The binder covers a surface of 3-dehydroquinate dehydratase made of β-strands and the helices that flank them, where charged side chains are interspersed with aromatic and small aliphatic ones.

Target: MPRNRVEIMHGVNLDQLGRRDPGHYGSLTLAQLERAIGDFGHALGLTTRFFQTNHEGRFVEHLHTLDGVADAIVLNPGAWTHYAWAIRDALEIAALPAVEVHLSDVASREEWRQVSVIRDLCVETVSGQGVDGYRVALERIRRELSA

Starting binder: MSKIFEKLKERAEEIIKKNGVDDDEKFYIFKRDVLDIEDIGDLKWFIVSGKDNEYDFSEKAFKVYKKIMKLAEDAYEELKKEEK

Predicted structure:
């Protein structure tokens, strides 16, 4: 069976995309983002499914479910990227090819946003490319799954 | 492809159409997920992901989601019995 199952995981506050933002990131909702990601995946021969939570424990436990179920992970944990060592450990346990994505380059200006506790477990980090960053991530995943 | 997957997708599509949730933005992704099922691995993945998610569906869409999850779970159990 070809490996093509990619789990797209979004963490804390990503369910609030397009809500109460002052227009800095436009009006894109999480549902609209997910649709775009699915279209990118389809164009690459990848199947995507989505998971989002604001509960760190649920994010951890969801990562635990993926081995033997999904073939790769694309994740944007939100602020958890910078401090949630429990998520790092869960990602290591899953042992799947992973790419981390960040929507905005503005977040990389603050010193604390430059730290990622998961970066060295990921085959690539994509930031500051908005929605297109997910296309870049999925192209890398396709390469990893084809190797 | 097993007849079970084709039947599941046909029933899901029928339920979606009958209940008028085709244009629900949040539900579109879930519809695509069920229609992408091609084998038992896809089905297991669909069930795991669907059970863990915190979907923000309208009341109408949520009822359809529950029906489709039940169909998927029943199909998975049927396939497991056939493999034994």
């Amino acid at each position: 069976m070809p490996r093509n199952r990619v789990e797209i995981m979004h963490g804390v506050n990503l369910d609030q995309l397009g809500r109460r933002d002052p227009g800095h990131y436009g009006s894109l909702t999480l549902a609209q983002l997910e649709r775009a990601i699915g279209d990118f995946g389809h164009a690459l021969g990848l199947t995507t499914r989505f998971f989002q939570t604001n509960h760190e424990g649920r994010f951890v436990e969801h990562l635990h479910t993926l081995d033997g179920v999904a073939d790769a992970i694309v994740l944007n944990p939100g602020a958890w990227t910078h401090y949630a060592w429990a998520i790092r450990d869960a990602l290591e346990i899953a042992a799947l090819p992973a790419v981390e994505v960040h929507l905005s380059d503005v977040a990389s200006r603050e010193e604390w946003r430059q730290v990622s506790v998961i970066r060295d477990l990921c085959v690539e980090t994509v930031s500051g490319q908005g929605v297109d960053g997910y296309r870049v991530a999925l192209e890398r995943i396709r390469r990893e799954l084809s190797a | 492809m097993s007849k079970i997957f084709e039947k599941l997708k046909e029933r899901a599509e029928e339920i979606i159409k009958k209940n008028g949730v085709d244009d629900d933005e949040k539900f579109y992704i879930f519809k695509r997920d069920v229609l992408d099922i091609e084998d038992i691995g896809d089905l297991k993945w669909f069930i795991v992901s669907g059970k863990d998610n915190e979907y923000d569906f309208s009341e109408k869409a949520f009822k359809v989601y529950k029906k489709i999850m039940k169909l998927a779970e029943d199909a998975y159990e049927e396939l497991k019995k056939e493999e034994k």

All structures and effects described here are computed, and none has been measured. Edits always refer to binder residues, and each variant is built on and compared with the current lead, initially the starting binder.

## Variant 1

With p.Glu25His + p.Trp45Thr, predicted affinity falls sharply, and the complex cannot be modelled reliably. Binder Glu25 rests against only target Ala31, whereas Trp45 spans target Arg5, Val6, Thr47, Thr48, Arg49 and Val69 and hydrogen-bonds to Glu7. Threonine cannot cover that area, making it the likelier cause.

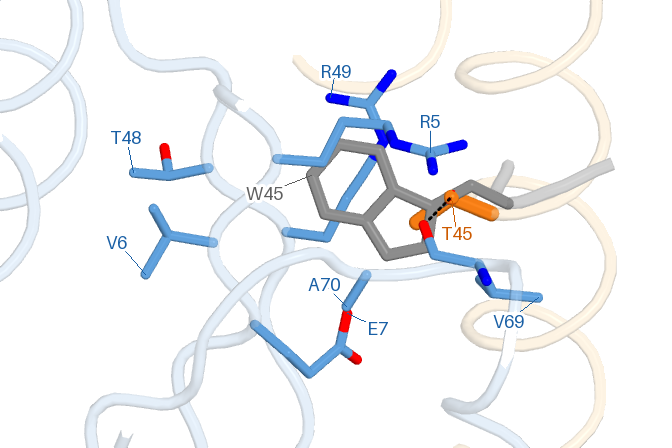
The p.Trp45Thr site near target Arg5, Glu7, Arg49 and Val69, with the old side chain gray, the new one orange and target residues blue. In every panel, a dashed line is a polar contact in that particular model; the description keeps to bonds found in a majority of the models.

## Variant 2

The pair p.Trp45Asp + p.Asp52Gln is predicted to bind far worse, with no dependable placement of the binder. Aspartate replaces the broad ring with a small charge beside target Glu7. Glutamine may also disturb binder Asp52's hydrogen bonds to target Arg58 and His62.

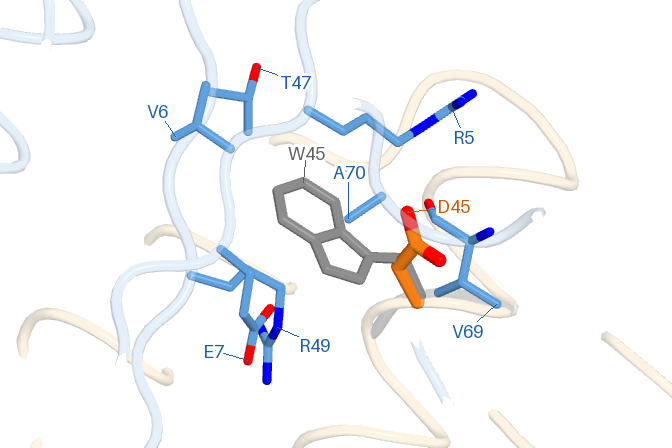
The p.Trp45Asp edit, overlaid on the earlier pose, with target Arg5, Glu7, Arg49 and Val69.

## Variant 3

The modelled interaction gets weaker with p.Arg32Met + p.Phe46Trp. Uncharged methionine gives up the salt bridge from binder Arg32 to target Asp39, while tryptophan simply retains the phenylalanine's contact with target Arg49. Binder Asp52 also loses target His62, so either loss could contribute.

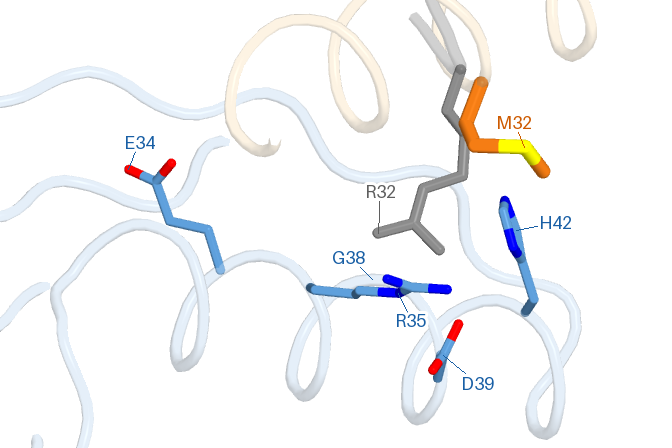
The p.Arg32Met edit with target Arg35, Gly38, Asp39 and His42.

## Variant 4

Combining p.Ile29Leu + p.Tyr55His is predicted to diminish binding. Leucine meets target Glu34, Arg35 and Phe50 just as isoleucine does, and histidine only grazes target Gln52. These contacts explain little, although elsewhere binder Asp52 loses target His62 and binder Asn53 loses target Phe51.

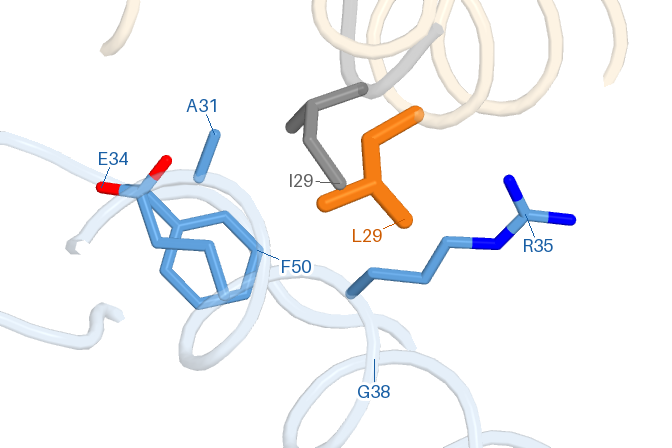
The p.Ile29Leu edit with target Glu34, Arg35 and Phe50.

## Variant 5

With p.Lys44Arg + p.Asp52Ser, the design is predicted to bind better and becomes the current lead. Arginine adds a faint contact with target Gly68 to lysine's with Val69. Serine preserves aspartate's contact with target Phe51 and its hydrogen bonds to Arg58 and His62, so these appear not to need a negative charge. The contacts change too little to credit either edit.

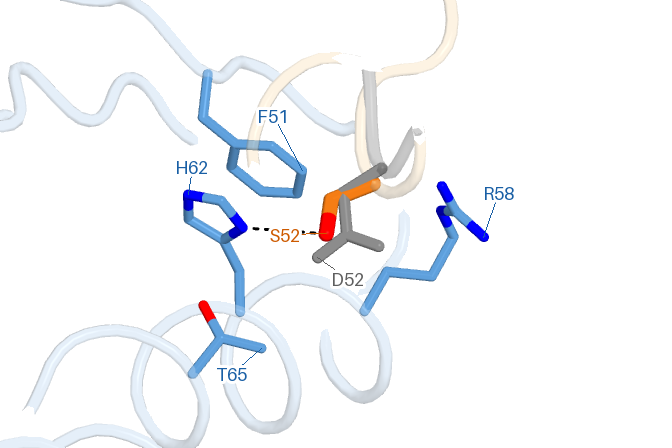
The p.Asp52Ser edit with target Phe51, Arg58 and His62.

## Variant 6

Predicted affinity is about level after p.Tyr28Phe + p.Asp39Asn + p.Asp42Phe, and the current lead stays. Binder position 28 keeps target Arg35 without its hydroxyl. Both binder salt bridges to target Arg5 disappear, but the new Phe42 lies against target Thr47 and Arg49, and binder Gly41 hydrogen-bonds to target Arg5 through its backbone. These gains may offset the losses.

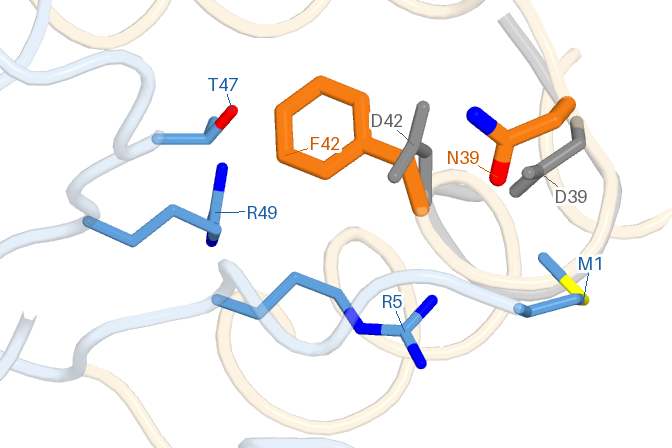
The p.Asp42Phe + p.Asp39Asn edits with target Met1, Arg5, Thr47 and Arg49.

## Variant 7

The edits p.Phe46Leu + p.Asn53Phe leave predicted binding essentially unchanged and are not kept. Leucine loosens the contact with target Arg49. Phenylalanine forfeits asparagine's hydrogen bond to the target Phe50 backbone and only brushes Phe50 and Phe51. New hydrogen bonds to target Arg49 and Thr65 elsewhere may compensate.

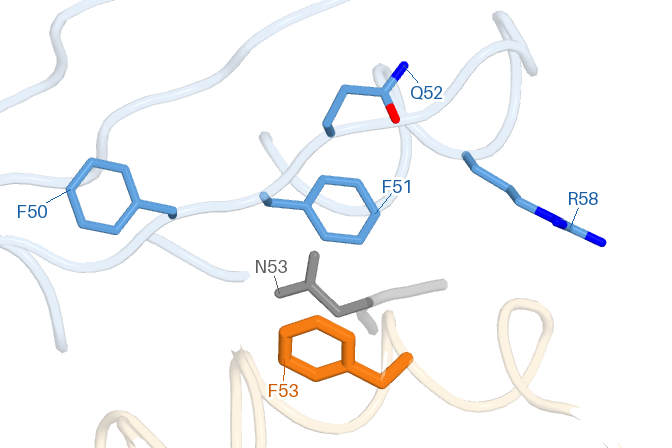
The p.Asn53Phe edit with target Phe50, Phe51 and Gln52.

## Variant 8

The modelled interaction gets much weaker with p.Ile37Val + p.Arg44Tyr + p.Asn53His. Valine stays marginal to target Arg49, and tyrosine leans on target Val69 but removes a positive charge. Histidine contacts target Phe50 through Gln52, moving the backbone hydrogen bond from Phe50 to Gln52. Binder Phe46 loses target Arg49, but the contacts do not account for so large a decline.

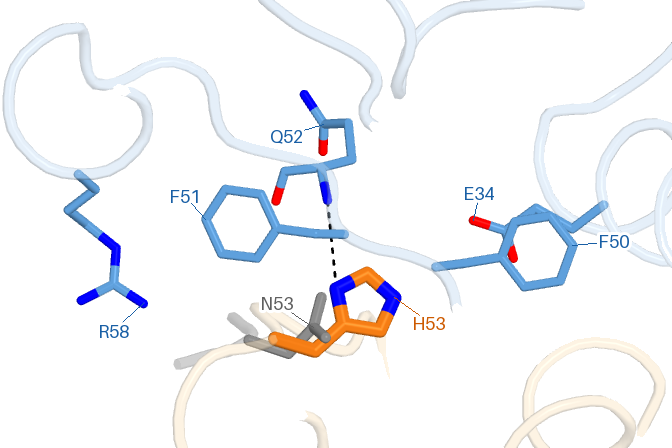
The p.Asn53His edit with target Phe50, Phe51 and Gln52.

## Variant 9

Introducing p.Glu54Asp + p.Ala61Gly is predicted to boost binding, and both edits enter the current lead. Aspartate keeps glutamate's hydrogen bond to target Thr53 and salt bridge to Arg58, and now also nestles against Thr53. The shorter acid may fit more snugly. Binder position 61 has no lasting target contact before or after, although an indirect effect remains possible.

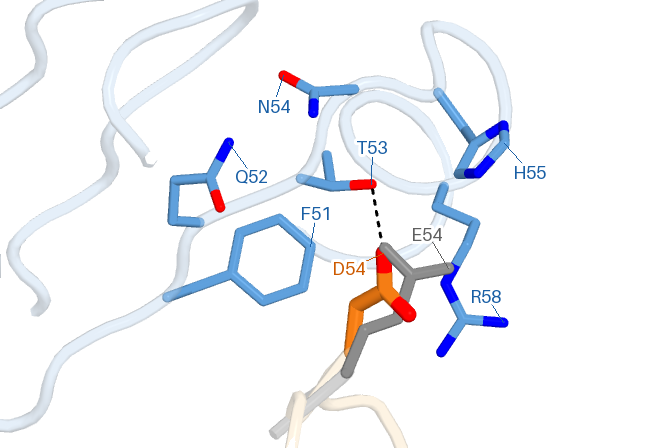
The p.Glu54Asp edit with target Thr53 and Arg58.

## Variant 10

Predicted affinity falls steeply with p.Ile29Ser + p.Tyr55Arg. Serine keeps target Phe50 but loses isoleucine's contacts with Glu34 and Arg35. Arginine forms a salt bridge to target Glu34 where tyrosine had no stable partner, while binder Asp54 loses its close fit against target Thr53. A new charge pair thus need not improve the prediction.

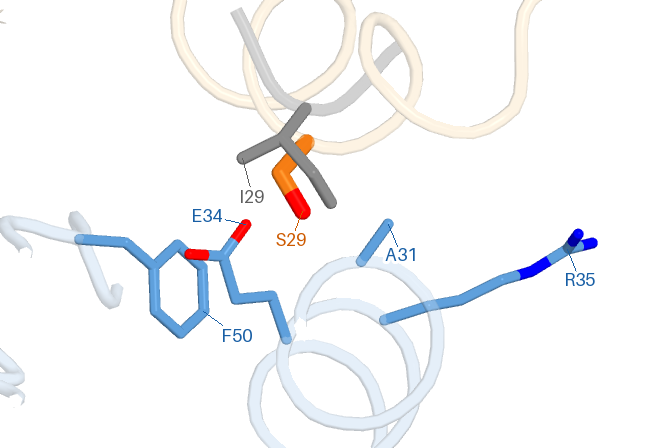
The p.Ile29Ser edit with target Glu34, Arg35 and Phe50.

## Variant 11

The combination p.Ile29Lys + p.Arg44Ser + p.Phe46Tyr is predicted to bind much worse. Lysine pairs with target Glu34 and keeps Phe50 but loses Arg35, and tyrosine maintains the contact with target Arg49. Serine lacks the hydrogen bond to the target Gly68 backbone that binder Arg44 makes in the current lead. Binder Arg32's salt bridge to target Asp39 also disappears, and these losses plausibly outweigh the new pairing.

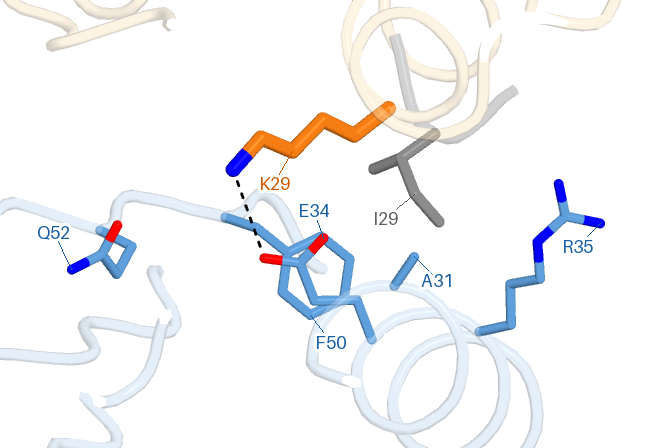
The p.Ile29Lys edit with target Glu34, Arg35 and Phe50.

## Variant 12

With p.Ile29Ala + p.Asp36Glu, the modelled interaction is about as strong as before, and neither edit is retained. Alanine touches only target Phe50, and glutamate exchanges aspartate's contact with target Thr47 for a light touch on Thr47 and Thr48. Bulk at binder position 29 appears dispensable, which casts suspicion on Arg55 in variant 10.

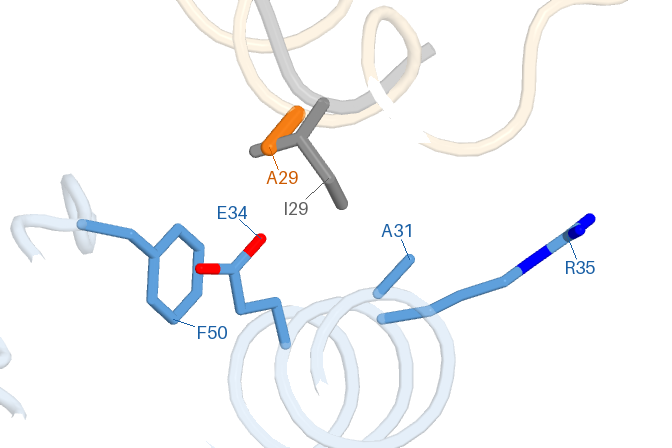
The p.Ile29Ala edit with target Glu34, Arg35 and Phe50.

## Variant 13

Predicted affinity rises with p.Ile29Ser + p.Asp33Gly + p.Ser49Thr, which together form the new current lead. Binder Ser29 keeps target Phe50 and this time hydrogen-bonds to Glu34. Glycine gives up aspartate's salt bridge to target Arg49 and engages that residue through a backbone hydrogen bond. Binder Thr49, with its extra methyl group, trades serine's hydrogen bond to target Glu7 for close contact with Glu7 and His62. A closer fit may explain the gain, but no edit is isolated.

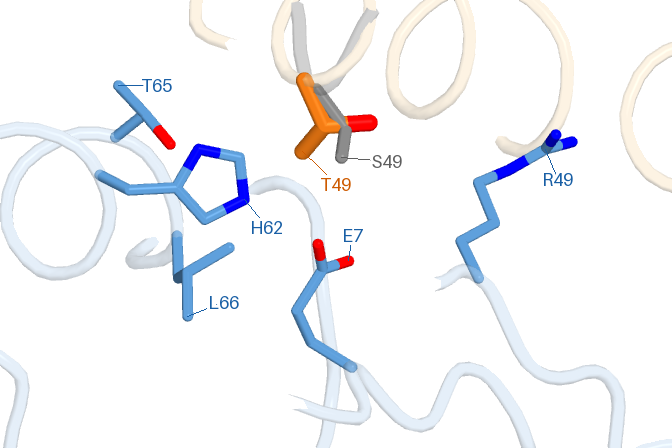
The p.Ser49Thr edit with target Glu7, His62 and Thr65.

## Variant 14

The set p.Ile37Val + p.Arg44Lys + p.Trp45Phe is predicted to bind about equally well and is not carried forward. Valine remains peripheral to target Arg49, and lysine drops the hydrogen bond to target Gly68. Phenylalanine cannot hydrogen-bond to target Glu7, yet covers nearly the same patch as tryptophan. Aromatic coverage therefore seems to matter more than that bond.

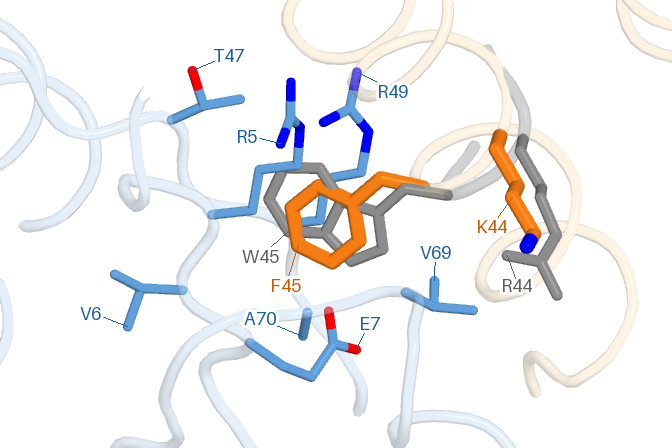
The p.Trp45Phe + p.Arg44Lys edits with target Arg5, Glu7, Arg49 and Val69.

## Variant 15

Together, p.Asp36Glu + p.Trp45Asp are predicted to diminish binding. Glutamate loosens the contact with target Thr47, as it did without evident cost in variant 12, which points to Asp45. This residue forms a salt bridge with target Arg49, but loses Val6, Thr47, Thr48 and Ala70 and sits near the like charge of target Glu7.

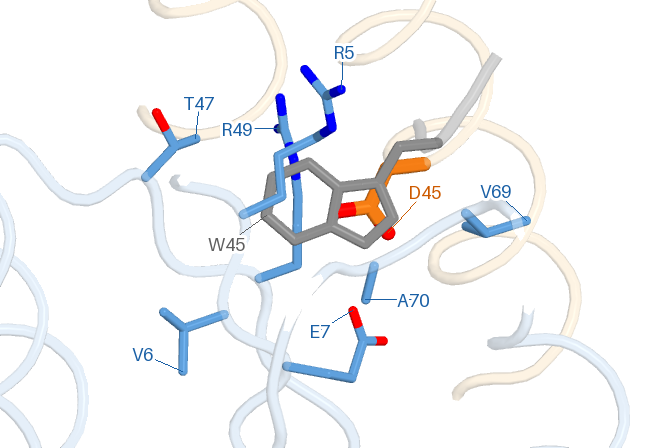
The p.Trp45Asp edit with target Arg5, Glu7, Arg49 and Val69.

## Variant 16

The modelled interaction gets far weaker with p.Trp45Glu + p.Ser52Leu + p.Asp54Trp, and no trustworthy binding arrangement emerges. An acid again replaces the central ring. Leucine cannot reproduce serine's hydrogen bond to target His62, nor tryptophan the salt bridge to target Arg58. Any of these changes could contribute.

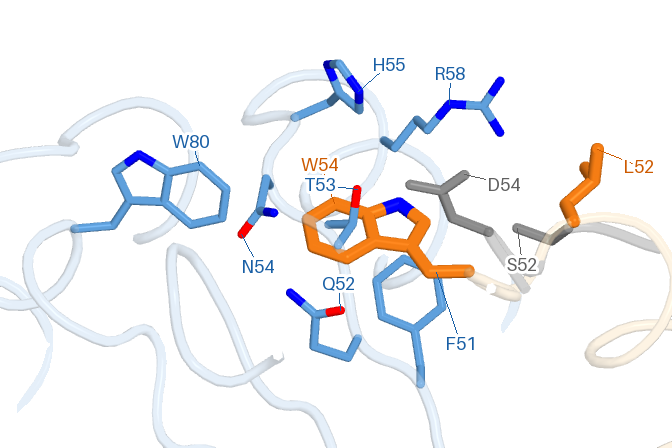
The p.Asp54Trp + p.Ser52Leu edits, overlaid on the earlier pose, with target Phe51, Thr53 and Arg58.

## Variant 17

With p.Gly33Val + p.Asp36Pro, predicted affinity falls a long way. Valine lies against target Arg49 without glycine's backbone hydrogen bond, and proline retains the contact with target Thr47. Both residues sit in the binder's second helix, which proline may distort and branched valine may crowd against the target.

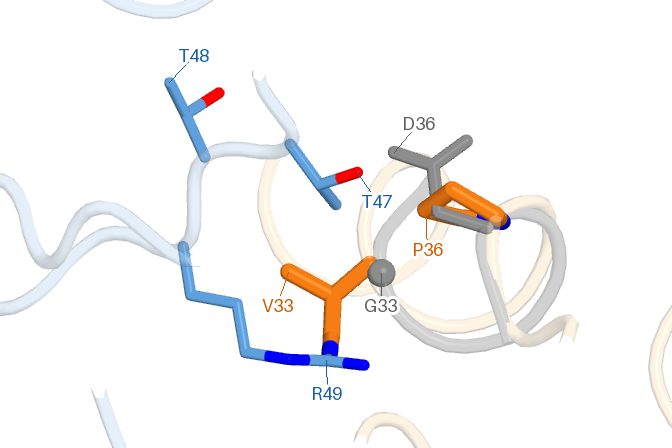
The p.Gly33Val + p.Asp36Pro edits with target Thr47, Thr48 and Arg49.

## Final design and target preferences

The best design overall is variant 13, carrying p.Ile29Ser + p.Asp33Gly + p.Lys44Arg + p.Ser49Thr + p.Asp52Ser + p.Glu54Asp + p.Ala61Gly. It is predicted to bind far better than the starting binder, with a confidently modelled interface.

Final binder: MSKIFEKLKERAEEIIKKNGVDDDEKFYSFKRGVLDIEDIGDLRWFIVTGKSNDYDFSEKGFKVYKKIMKLAEDAYEELKKEEK

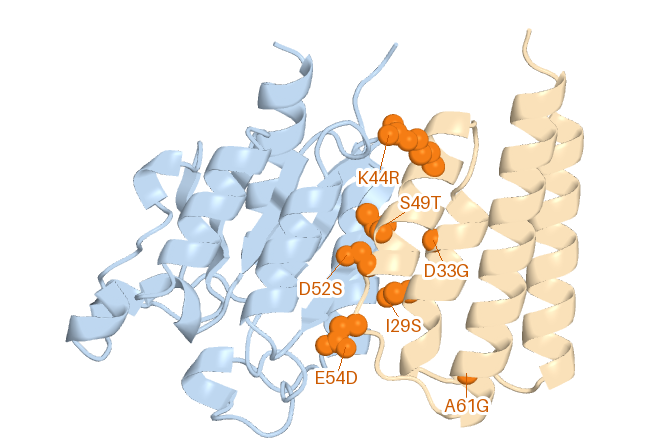
The final complex, with the target pale blue, the binder pale orange and side chains that differ from the start as orange spheres.

The predictions favor an aromatic residue, tryptophan or phenylalanine, at binder position 45, covering the patch around target Arg5, Arg49 and Val69. They also favor a positive side chain at binder position 44 near target Gly68, arginine at 32 for target Asp39, and a short acid at 54 for target Thr53 and Arg58. Small residues complete the preferred interface: binder Ser29 against target Glu34 and Phe50, binder Gly33 against target Arg49, and binder Thr49 and Ser52 against target His62. Because edits were tested in combination, these individual preferences are inferences.

The binder's acids facing target Arg5 appear replaceable when other contacts compensate. The predictions argue against small or acidic residues at binder position 45, valine at 33 together with proline at 36, and new salt bridges that come at the expense of existing contacts. Both variants that replace binder Tyr55 also have lower predicted affinity, so it is best retained despite having no lasting contact with the target.